A loop tryptophan, set between a leucine and an aspartate, is the landmark of this site on the DUF3052 domain-containing protein from Actinomycetota. The binder is a 120-residue nanobody, and numbering runs sequentially along each chain. Every structure and outcome here comes from computation, not measurement.

Target sequence: MSQKSAVKPLDFKDGQIVQEFLWDQDVDEALREAVAEQTGNELVDEDYADLVDGAIIWWREDDGEVDDLTDCLVDATQNFAGPGVVWVITPKSALPGHVSPFTIESAAQVAGLHATSSVVVAPDWAGIRVQTRDRA

Starting nanobody: QVQLVESGGALVQPGGSLRLSCAASGRTVSDYRMYWYRQAPGKEREWVAYISRSGDYTLYEDSVKGRFTISRDDARNTVYLQMNSLKPEDTAVYYCAAVEVIRGRQYTYWGQGTQVTVSS

Structure prediction before any mutation:
């Protein structure tokens, strides 16, 4: 049972299906629970094949380079039912595995997305909010 | 595709020490995050330890913190688990696992395991 439950609810909405990428043993379980409470649905994993409304991506330096994050963002948004949000969640800047907001913004731009905010979302994690652009 | 072979499992007394090795072949271990898992009789497989590709970050399951150490030797293509202060509860088959990320998806490769028994 974690004593560190000071997490920022991400801006997903009731009823949404949120897909989770790159879960591993280091994730913040309280943040995951907060997302599930906000939506009323458990997070779906990388193998989920139907439409989703949003995504979270846990991203550490050793998960890949900027091009790999770009590919992950493309994959995460391909199944969006409409406009939506991806939160890219990386270790805080003083911690091992941190990936800079600049790198994440660069990957998002190449993926055709827009990074709009960067905040601390859990004791050891920062989140960068990445959204789809309006379609033509 | 990487192949993993664990070795070093043995029968040891409580309080003893043991070092497990995980030799990789087919691919270099430097491309992977590396893990140790264990499975006790009648239980589900549980995570024990993790080391990043660079070796700069390690993480341990609470019951083994301070007693177990994961390390990697990329030149020998091998990952180790040093186990100290062993307890009967550590009795399990220990598995090495390698994880790579390709296009935002995780792929896991398992060894076949090595038996560790801690008993008087």
């Amino acid at each position: 049972m974690s004593q560190k439950s000071a997490v920022k609810p991400l801006d997903f909405k009731d009823g949404q299906i949120v897909q989770e990428f790159l879960w591993d043993q280091d994730v913040d379980e309280a943040l995951r629970e907060a997302v599930a409470e906000q939506t009323g649905n458990e997070l779906v994993d990388e193998d989920y094949a139907d439409l989703v409304d949003g995504a979270i991506i846990w991203w550490r330096e050793d998960d890949g380079e900027v091009d790999d994050l770009t590919d992950c963002l493309v994959d995460a948004t391909q199944n969006f039912a409409g406009p939506g949000v991806v939160w890219v969640i990386t270790p805080k800047s003083a911690l091992p595995g941190h990936v800079s907001p600049f790198t994440i913004e660069s990957a998002a731009q190449v993926a055709g997305l827009h990074a709009t905010s960067s905040v601390v979302v859990a004791p050891d994690w920062a989140g960068i909010r990445v959204q789809t652009r309006d379609r033509a | 595709q990487v192949q993993l072979v664990e070795s070093g499992g043995a029968l040891v007394q409580p309080g003893g020490s043991l070092r497990l090795s995980c030799a990789a072949s087919g691919r270099t271990v430097s491309d992977y995050r590396m893990y140790w898992y264990r499975q006790a009789p009648g239980k589900e497989r549980e995570w024990v330890a993790y080391i990043s590709r660079s070796g700069d970050y390690t993480l341990y399951e609470d019951s083994v913190k301070g007693r177990f150490t994961i390390s990697r030797d990329d030149a020998r293509n091998t990952v180790y688990l040093q186990m100290n202060s062993l307890k009967p509860e550590d009795t399990a088959v220990y598995y090495c696992a390698a994880v790579e990320v390709i296009r935002g998806r995780q792929y896991t490769y398992w060894g076949q395991g090595t038996q560790v028994t801690v008993s008087s």

At the outset, the binder's CDR1 meets target Asp24, Asp62 and Asp63. CDR2 reaches target Gln25, Asp26, Asp62 and Pro96, while CDR3 lies against target Leu22, Trp23 and Glu46. Each variant is compared with the parent sequence, meaning the best design up to that point.

If R33S is engineered into CDR1, the target is predicted to find the binder a far looser partner. Binder Arg33 forms salt bridges with target Asp24 and Asp63 and rests against Asp62, despite the like charge of target Arg60 nearby. With serine, no reliable complex emerges, probably because a short, neutral side chain cannot link those carboxylates.

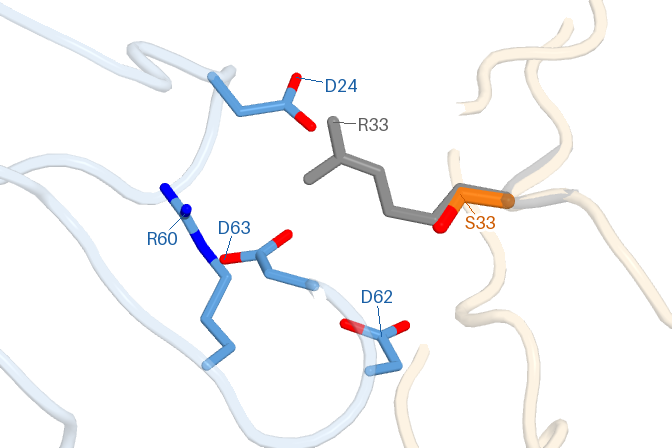
R33S laid onto the parent pose, with the old side chain gray, the new one orange, and target Asp24, Arg60, Asp62 and Asp63 blue. Throughout, dashed lines are the polar contacts of just the one model drawn; the discussion ignores those that don't recur across predictions.

Modelled binding strength for Y35R/V101Y/Q106R is lower than for the parent sequence. Binder Arg35 replaces tyrosine's hydrogen bond and packing at target Asp24 with a salt bridge. In CDR3, Tyr101 keeps contact with target Leu22 and adds a hydrogen bond to the Trp23 backbone. Binder Arg106 still engages target Trp23 and Glu46 but leaves Leu22. The new polar contacts look reasonable, and no single substitution can be blamed.

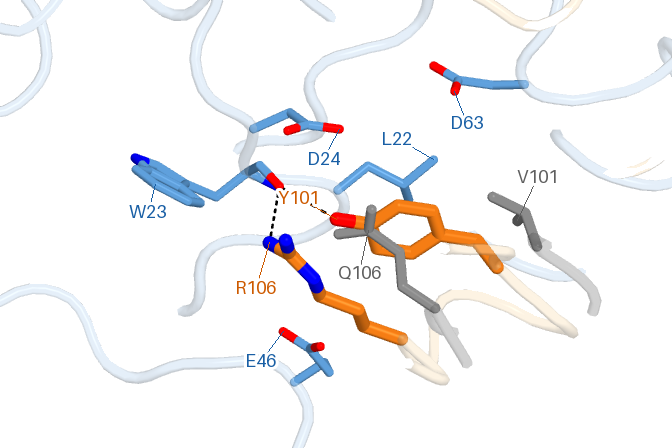
Q106R and V101Y beside target Leu22, Trp23, Asp24, Glu46 and Asp63.

Flag on Q106V: a large predicted affinity loss. Binder Gln106 lies against target Leu22 and hydrogen-bonds to Glu46 and the Trp23 backbone, whereas the valine variant cannot be placed with confidence. A short, branched, nonpolar side chain may lack both the reach and the polarity for this spot.

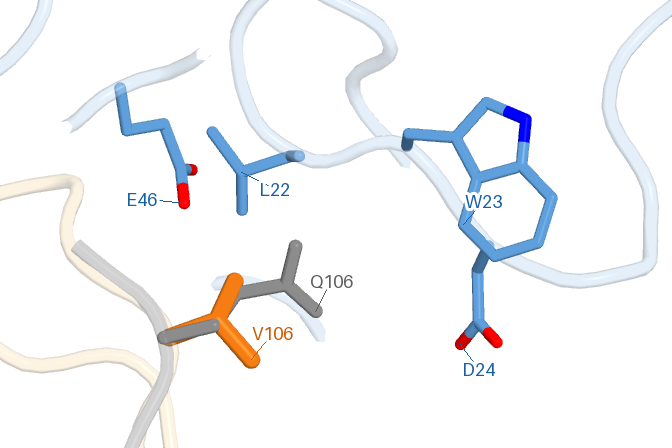
Q106V with target Leu22, Trp23, Asp24 and Glu46.

Applied to this binder, R33N is predicted to be highly detrimental to binding. No dependable pose remains to replace the one in which arginine bridges target Asp24 and Asp63. Asparagine can donate hydrogen bonds, so polarity alone seems a poor substitute for length and positive charge.

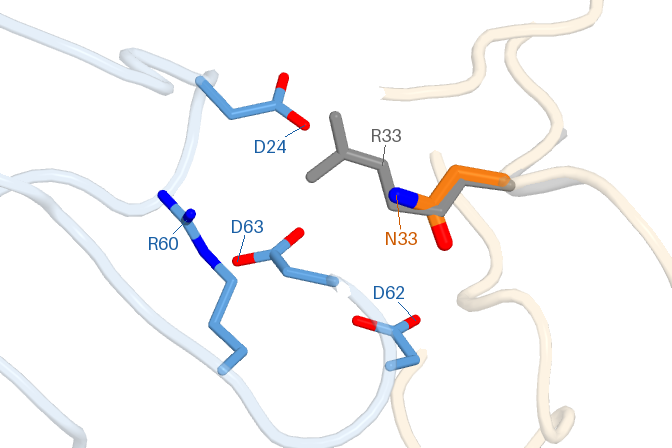
R33N laid onto the parent pose, near target Asp24, Arg60, Asp62 and Asp63.

With D56Y/Y57L in CDR2, the target is expected to find the nanobody a tighter partner. Binder Asp56 has no steady contact, but Tyr56 settles against target Pro96 and Gly97, while position 57 shifts from target Pro96 to Asp26. Elsewhere, binder Ser54 gains a backbone hydrogen bond to target Asp62, and binder Arg105 a salt bridge with target Asp75. The broader contact may explain the gain, and both substitutions pass into the parent sequence.

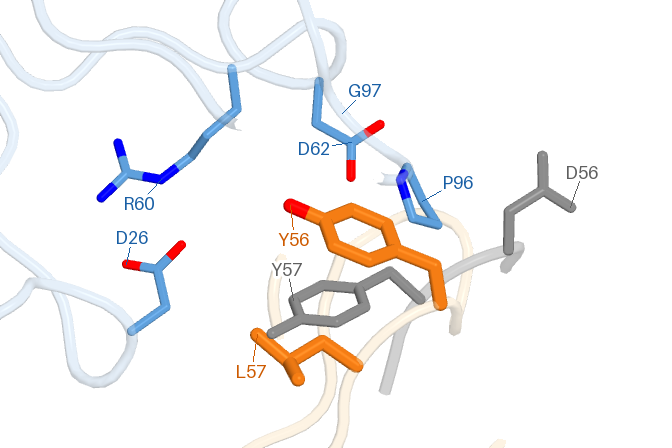
D56Y/Y57L with target Asp26, Arg60, Asp62, Pro96 and Gly97.

Computed binding strength for R103F falls far below that of the parent sequence. In this parent, Arg103 of CDR3 leans on target Asp71, a helix residue, and forms a salt bridge with it. The phenylalanine variant has no convincing placement, plausibly because the ring offers the carboxylate no complementary charge.

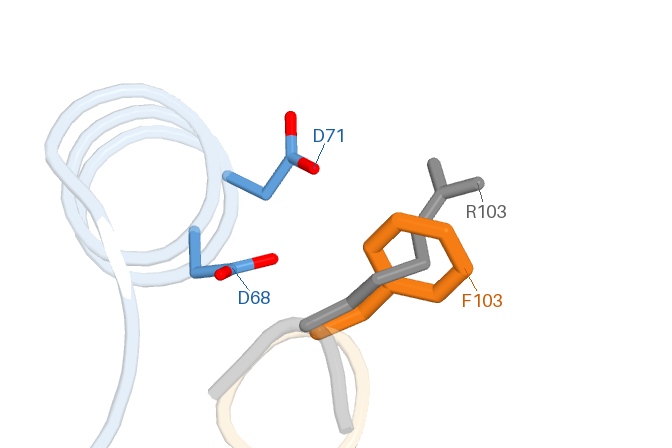
R103F beside target Asp68 and Asp71.

L59Y/R105N/Q106N is flagged for a large predicted loss of affinity. In the parent, Leu59 of CDR2 covers target Gln25 and Asp26, binder Arg105 engages target Asp75 and the Glu46 backbone, and binder Gln106 meets target Leu22, Trp23 and Glu46. The variant's pose is too uncertain to read. Shorter CDR3 side chains, lost charge and a bulkier residue at 59 could each contribute.

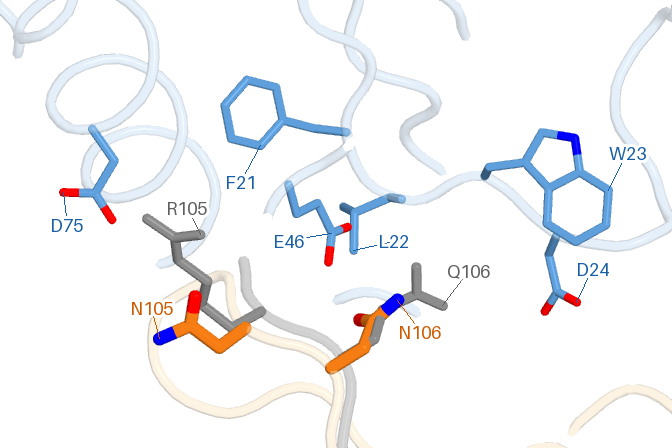
Q106N and R105N laid onto the parent pose, with target Leu22, Trp23, Glu46 and Asp75 among the residues drawn.

R33K/Y35R/Q106W is predicted to be detrimental to binding the target. Binder Lys33 preserves the salt bridges to target Asp24 and Asp63, and binder Arg35 again trades tyrosine's contacts for a salt bridge to Asp24. Binder Trp106 rests on target Trp23 and Asp24, giving up glutamine's hydrogen bonds and Leu22 contact. Binder Arg105 also loses target Asp75. Keeping CDR1 positive is apparently not enough to offset the combined changes.

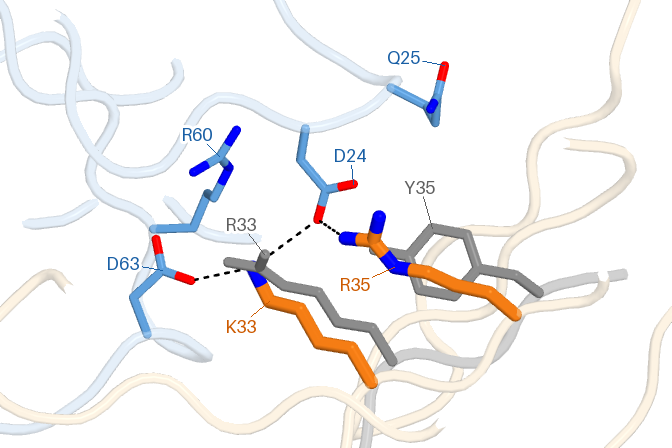
R33K and Y35R with target Asp24, Gln25, Arg60 and Asp63.

If Y50K/R53Q/V101K is introduced, the target is expected to find the binder a looser partner. The nanobody adopts a different pose. Binder Lys50 hydrogen-bonds to the backbone of target Asp62, where tyrosine only grazes Asp24 and Gln25. Binder position 53 leaves target Asp62 for Trp23, and position 101 exchanges packing on target Leu22 and Asp63 for a salt bridge with Asp62. The new contacts seem not to repay those displaced.

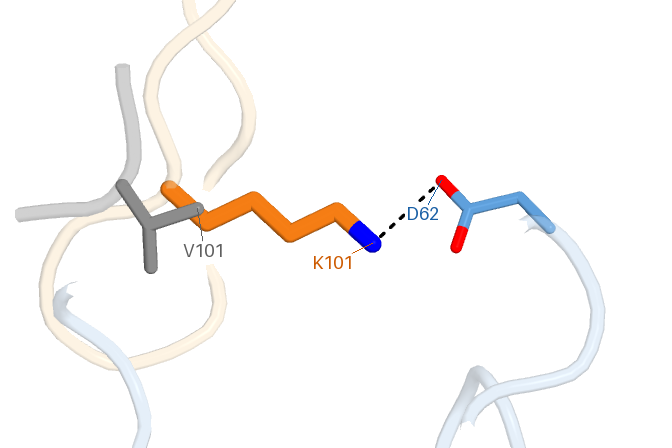
V101K and target Asp62, with the parent binder laid onto the variant's pose.

Predicted binding for R53N/L59Q is much weaker than for the parent sequence. Binder Arg53 normally holds target Asp62 through packing and backbone hydrogen bonding, while binder Leu59 lies over target Gln25 and Asp26. With both CDR2 residues replaced, no trustworthy complex forms, and their contributions cannot be separated.

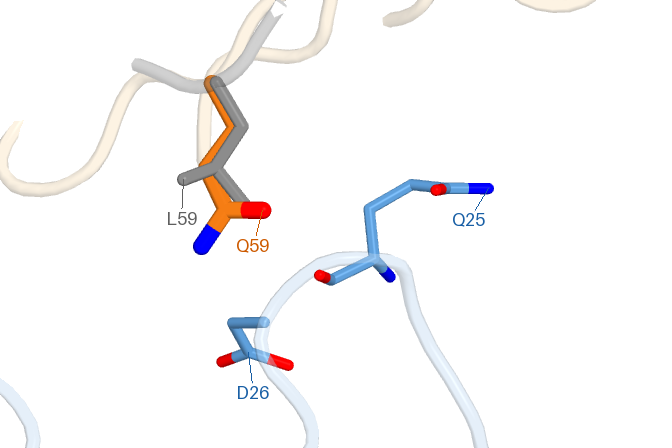
L59Q beside target Gln25 and Asp26.

Flag on R33Y/V101D: a steep drop in computed affinity. The variant has no reliable pose. Tyrosine removes the charge that pairs with target Asp24 and Asp63, and aspartate puts a negative charge where binder Val101 touches target Leu22 and Asp63. Either change could be unwelcome on such an acidic surface.

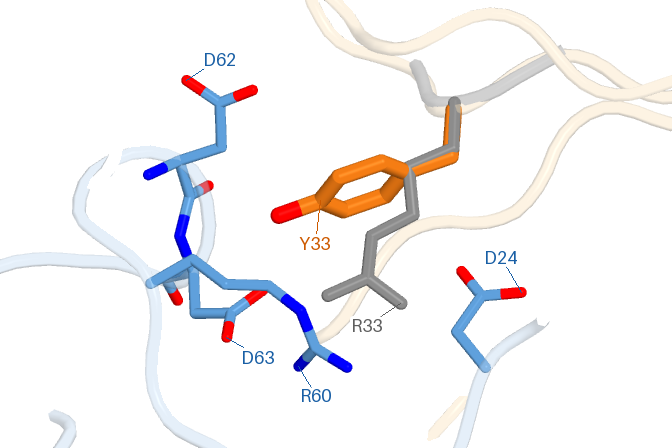
R33Y laid onto the parent pose, near target Asp24, Arg60, Asp62 and Asp63.

Applied to CDR3, G104Y is predicted to be beneficial for binding. Glycine only skims the target, whereas Tyr104 packs against target Phe21 and Leu22 and the helix residues Asp71, Cys72 and Asp75, and hydrogen-bonds to Asp75. The ring appears to fill space that glycine leaves empty. The gain comes even though binder Arg53 and Ser54 lose hydrogen bonds to target Asp62 and binder Arg105 loses its salt bridge to target Asp75. Tyr104 joins the parent sequence.

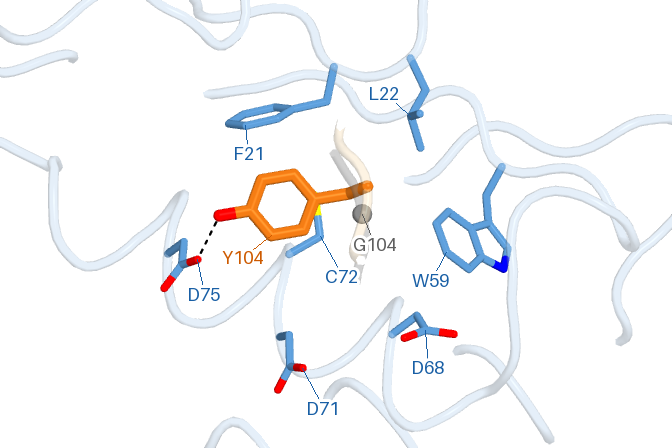
G104Y with target Phe21, Leu22, Trp59, Asp68, Asp71, Cys72 and Asp75.

With Q106W alone, the target is predicted to find the nanobody a much looser partner. Tryptophan lies against target Asp24, abandoning glutamine's contact with Leu22 and its hydrogen bond to the Trp23 backbone. Binder Tyr56 also takes over from Arg53 in packing against target Asp62. The indole may be too large to sit where glutamine does.

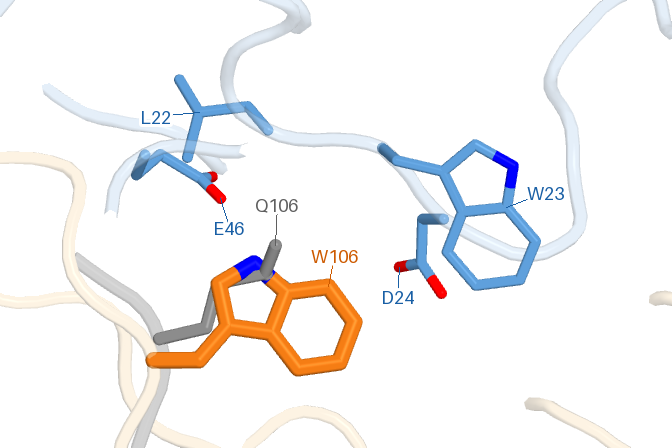
Q106W with target Leu22, Trp23, Asp24 and Glu46.

Modelled binding strength for Q106H is about level with the parent sequence. Histidine keeps the contact with target Leu22 but not the hydrogen bond to Trp23, and binder Arg33 gains a salt bridge with target Asp62. That hydrogen bond therefore seems dispensable when a polar residue of moderate size still reaches Leu22. The parent keeps Gln106.

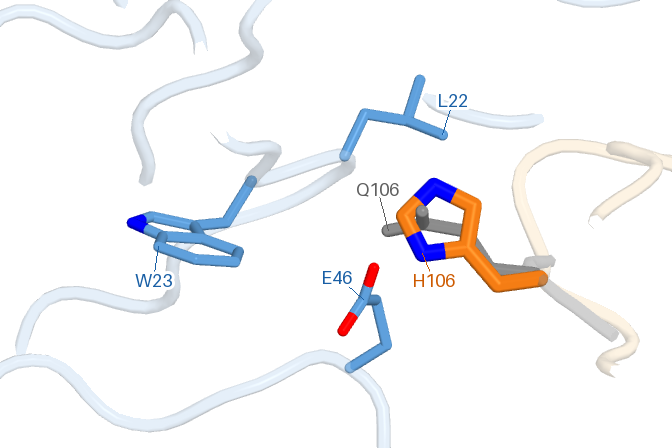
Q106H beside target Leu22, Trp23 and Glu46.

Flag on Y50H: little predicted change in affinity. Either ring at this CDR2 position only brushes target Asp24, which may be why the exchange is tolerated. Binder Gln106 regains its hydrogen bond to target Glu46 without evident benefit, and Tyr50 stays.

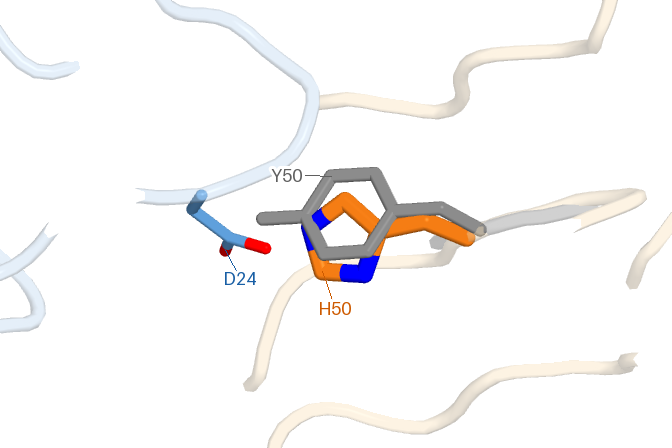
Y50H beside target Asp24.

V29I/S54D/Y56D is predicted to benefit binding. Position 29 in CDR1 has no steady target contact before or after, and binder Asp54 loses serine's faint touch on target Asp62. Binder Asp56, the starting residue again, rests on target Pro96 without tyrosine's reach to Gly97. Binder Arg53 recovers its hydrogen bond to the target Asp62 backbone, while binder Tyr104 loses target Leu22. These contacts do not clearly explain the gain. All three substitutions are carried forward.

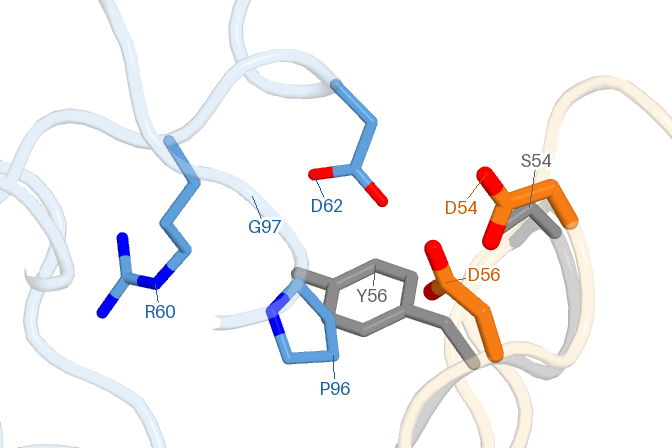
Y56D and S54D with target Arg60, Asp62, Pro96 and Gly97.

If S52T/R103I/R105T is engineered in, the target is expected to find the binder a far looser partner. Binder position 52 remains at the fringe of target Asp62. Binder Ile103 loses the salt bridge and packing at target Asp71 and only grazes Asp68, and binder Thr105 gives up both a salt bridge with target Asp47 and a hydrogen bond to the Glu46 backbone. Binder Tyr37 gains a hydrogen bond to target Gln25, but binder Arg53 loses its bond to the target Asp62 backbone and binder Val101 leaves target Leu22. Removing CDR3's positive charges is the likeliest cause, though the substitutions are not separated.

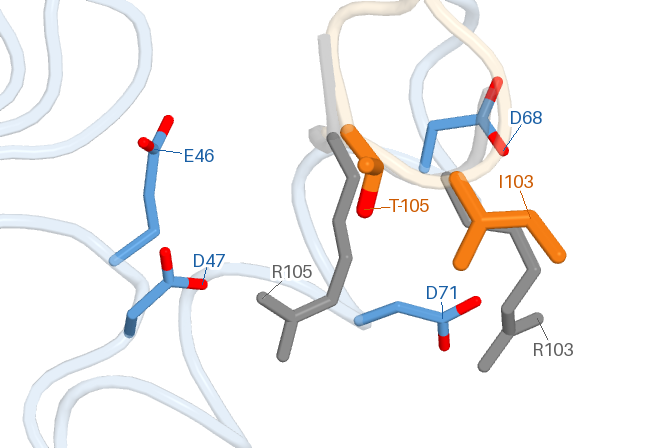
R103I and R105T with target Glu46, Asp47, Asp68 and Asp71.

The best design overall differs from the start by V29I/S54D/Y57L/G104Y. It is predicted to bind far better than the starting nanobody, and its interface is modelled with confidence.

Final nanobody: QVQLVESGGALVQPGGSLRLSCAASGRTISDYRMYWYRQAPGKEREWVAYISRDGDLTLYEDSVKGRFTISRDDARNTVYLQMNSLKPEDTAVYYCAAVEVIRYRQYTYWGQGTQVTVSS

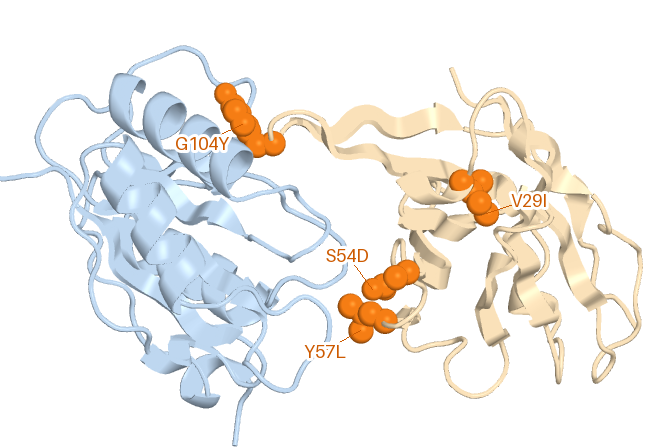
The whole final complex, with the target pale blue, the binder pale orange, and side chains that differ from the start as orange spheres.

The predictions favor a binder that meets this target's acidic surface with long, positive side chains in particular places: Arg33 for target Asp24 and Asp63, and Arg103 for target Asp71. Binder Arg105, at target Glu46 and Asp47, and binder Arg53, at target Asp62, also look worth keeping, although the evidence comes only from combined substitutions. The same caution applies to binder Tyr35 on target Asp24, binder Leu59 on target Gln25 and Asp26, and binder Val101 on target Leu22 and Asp63.

Shape matters as well. The models prefer tyrosine at binder position 104, spanning target Phe21 and the helix from Asp71 to Asp75, and a medium-sized polar residue, glutamine or histidine, at 106 against target Leu22. Binder position 50 accepts tyrosine or histidine. They argue against short neutral residues at 33, hydrophobic replacements at 103, and valine or tryptophan at 106. They also give no support to adding positive charge indiscriminately: combinations bringing arginine to 35 or lysine to 50 and 101 fare worse, while the best design carries aspartates at 54 and 56.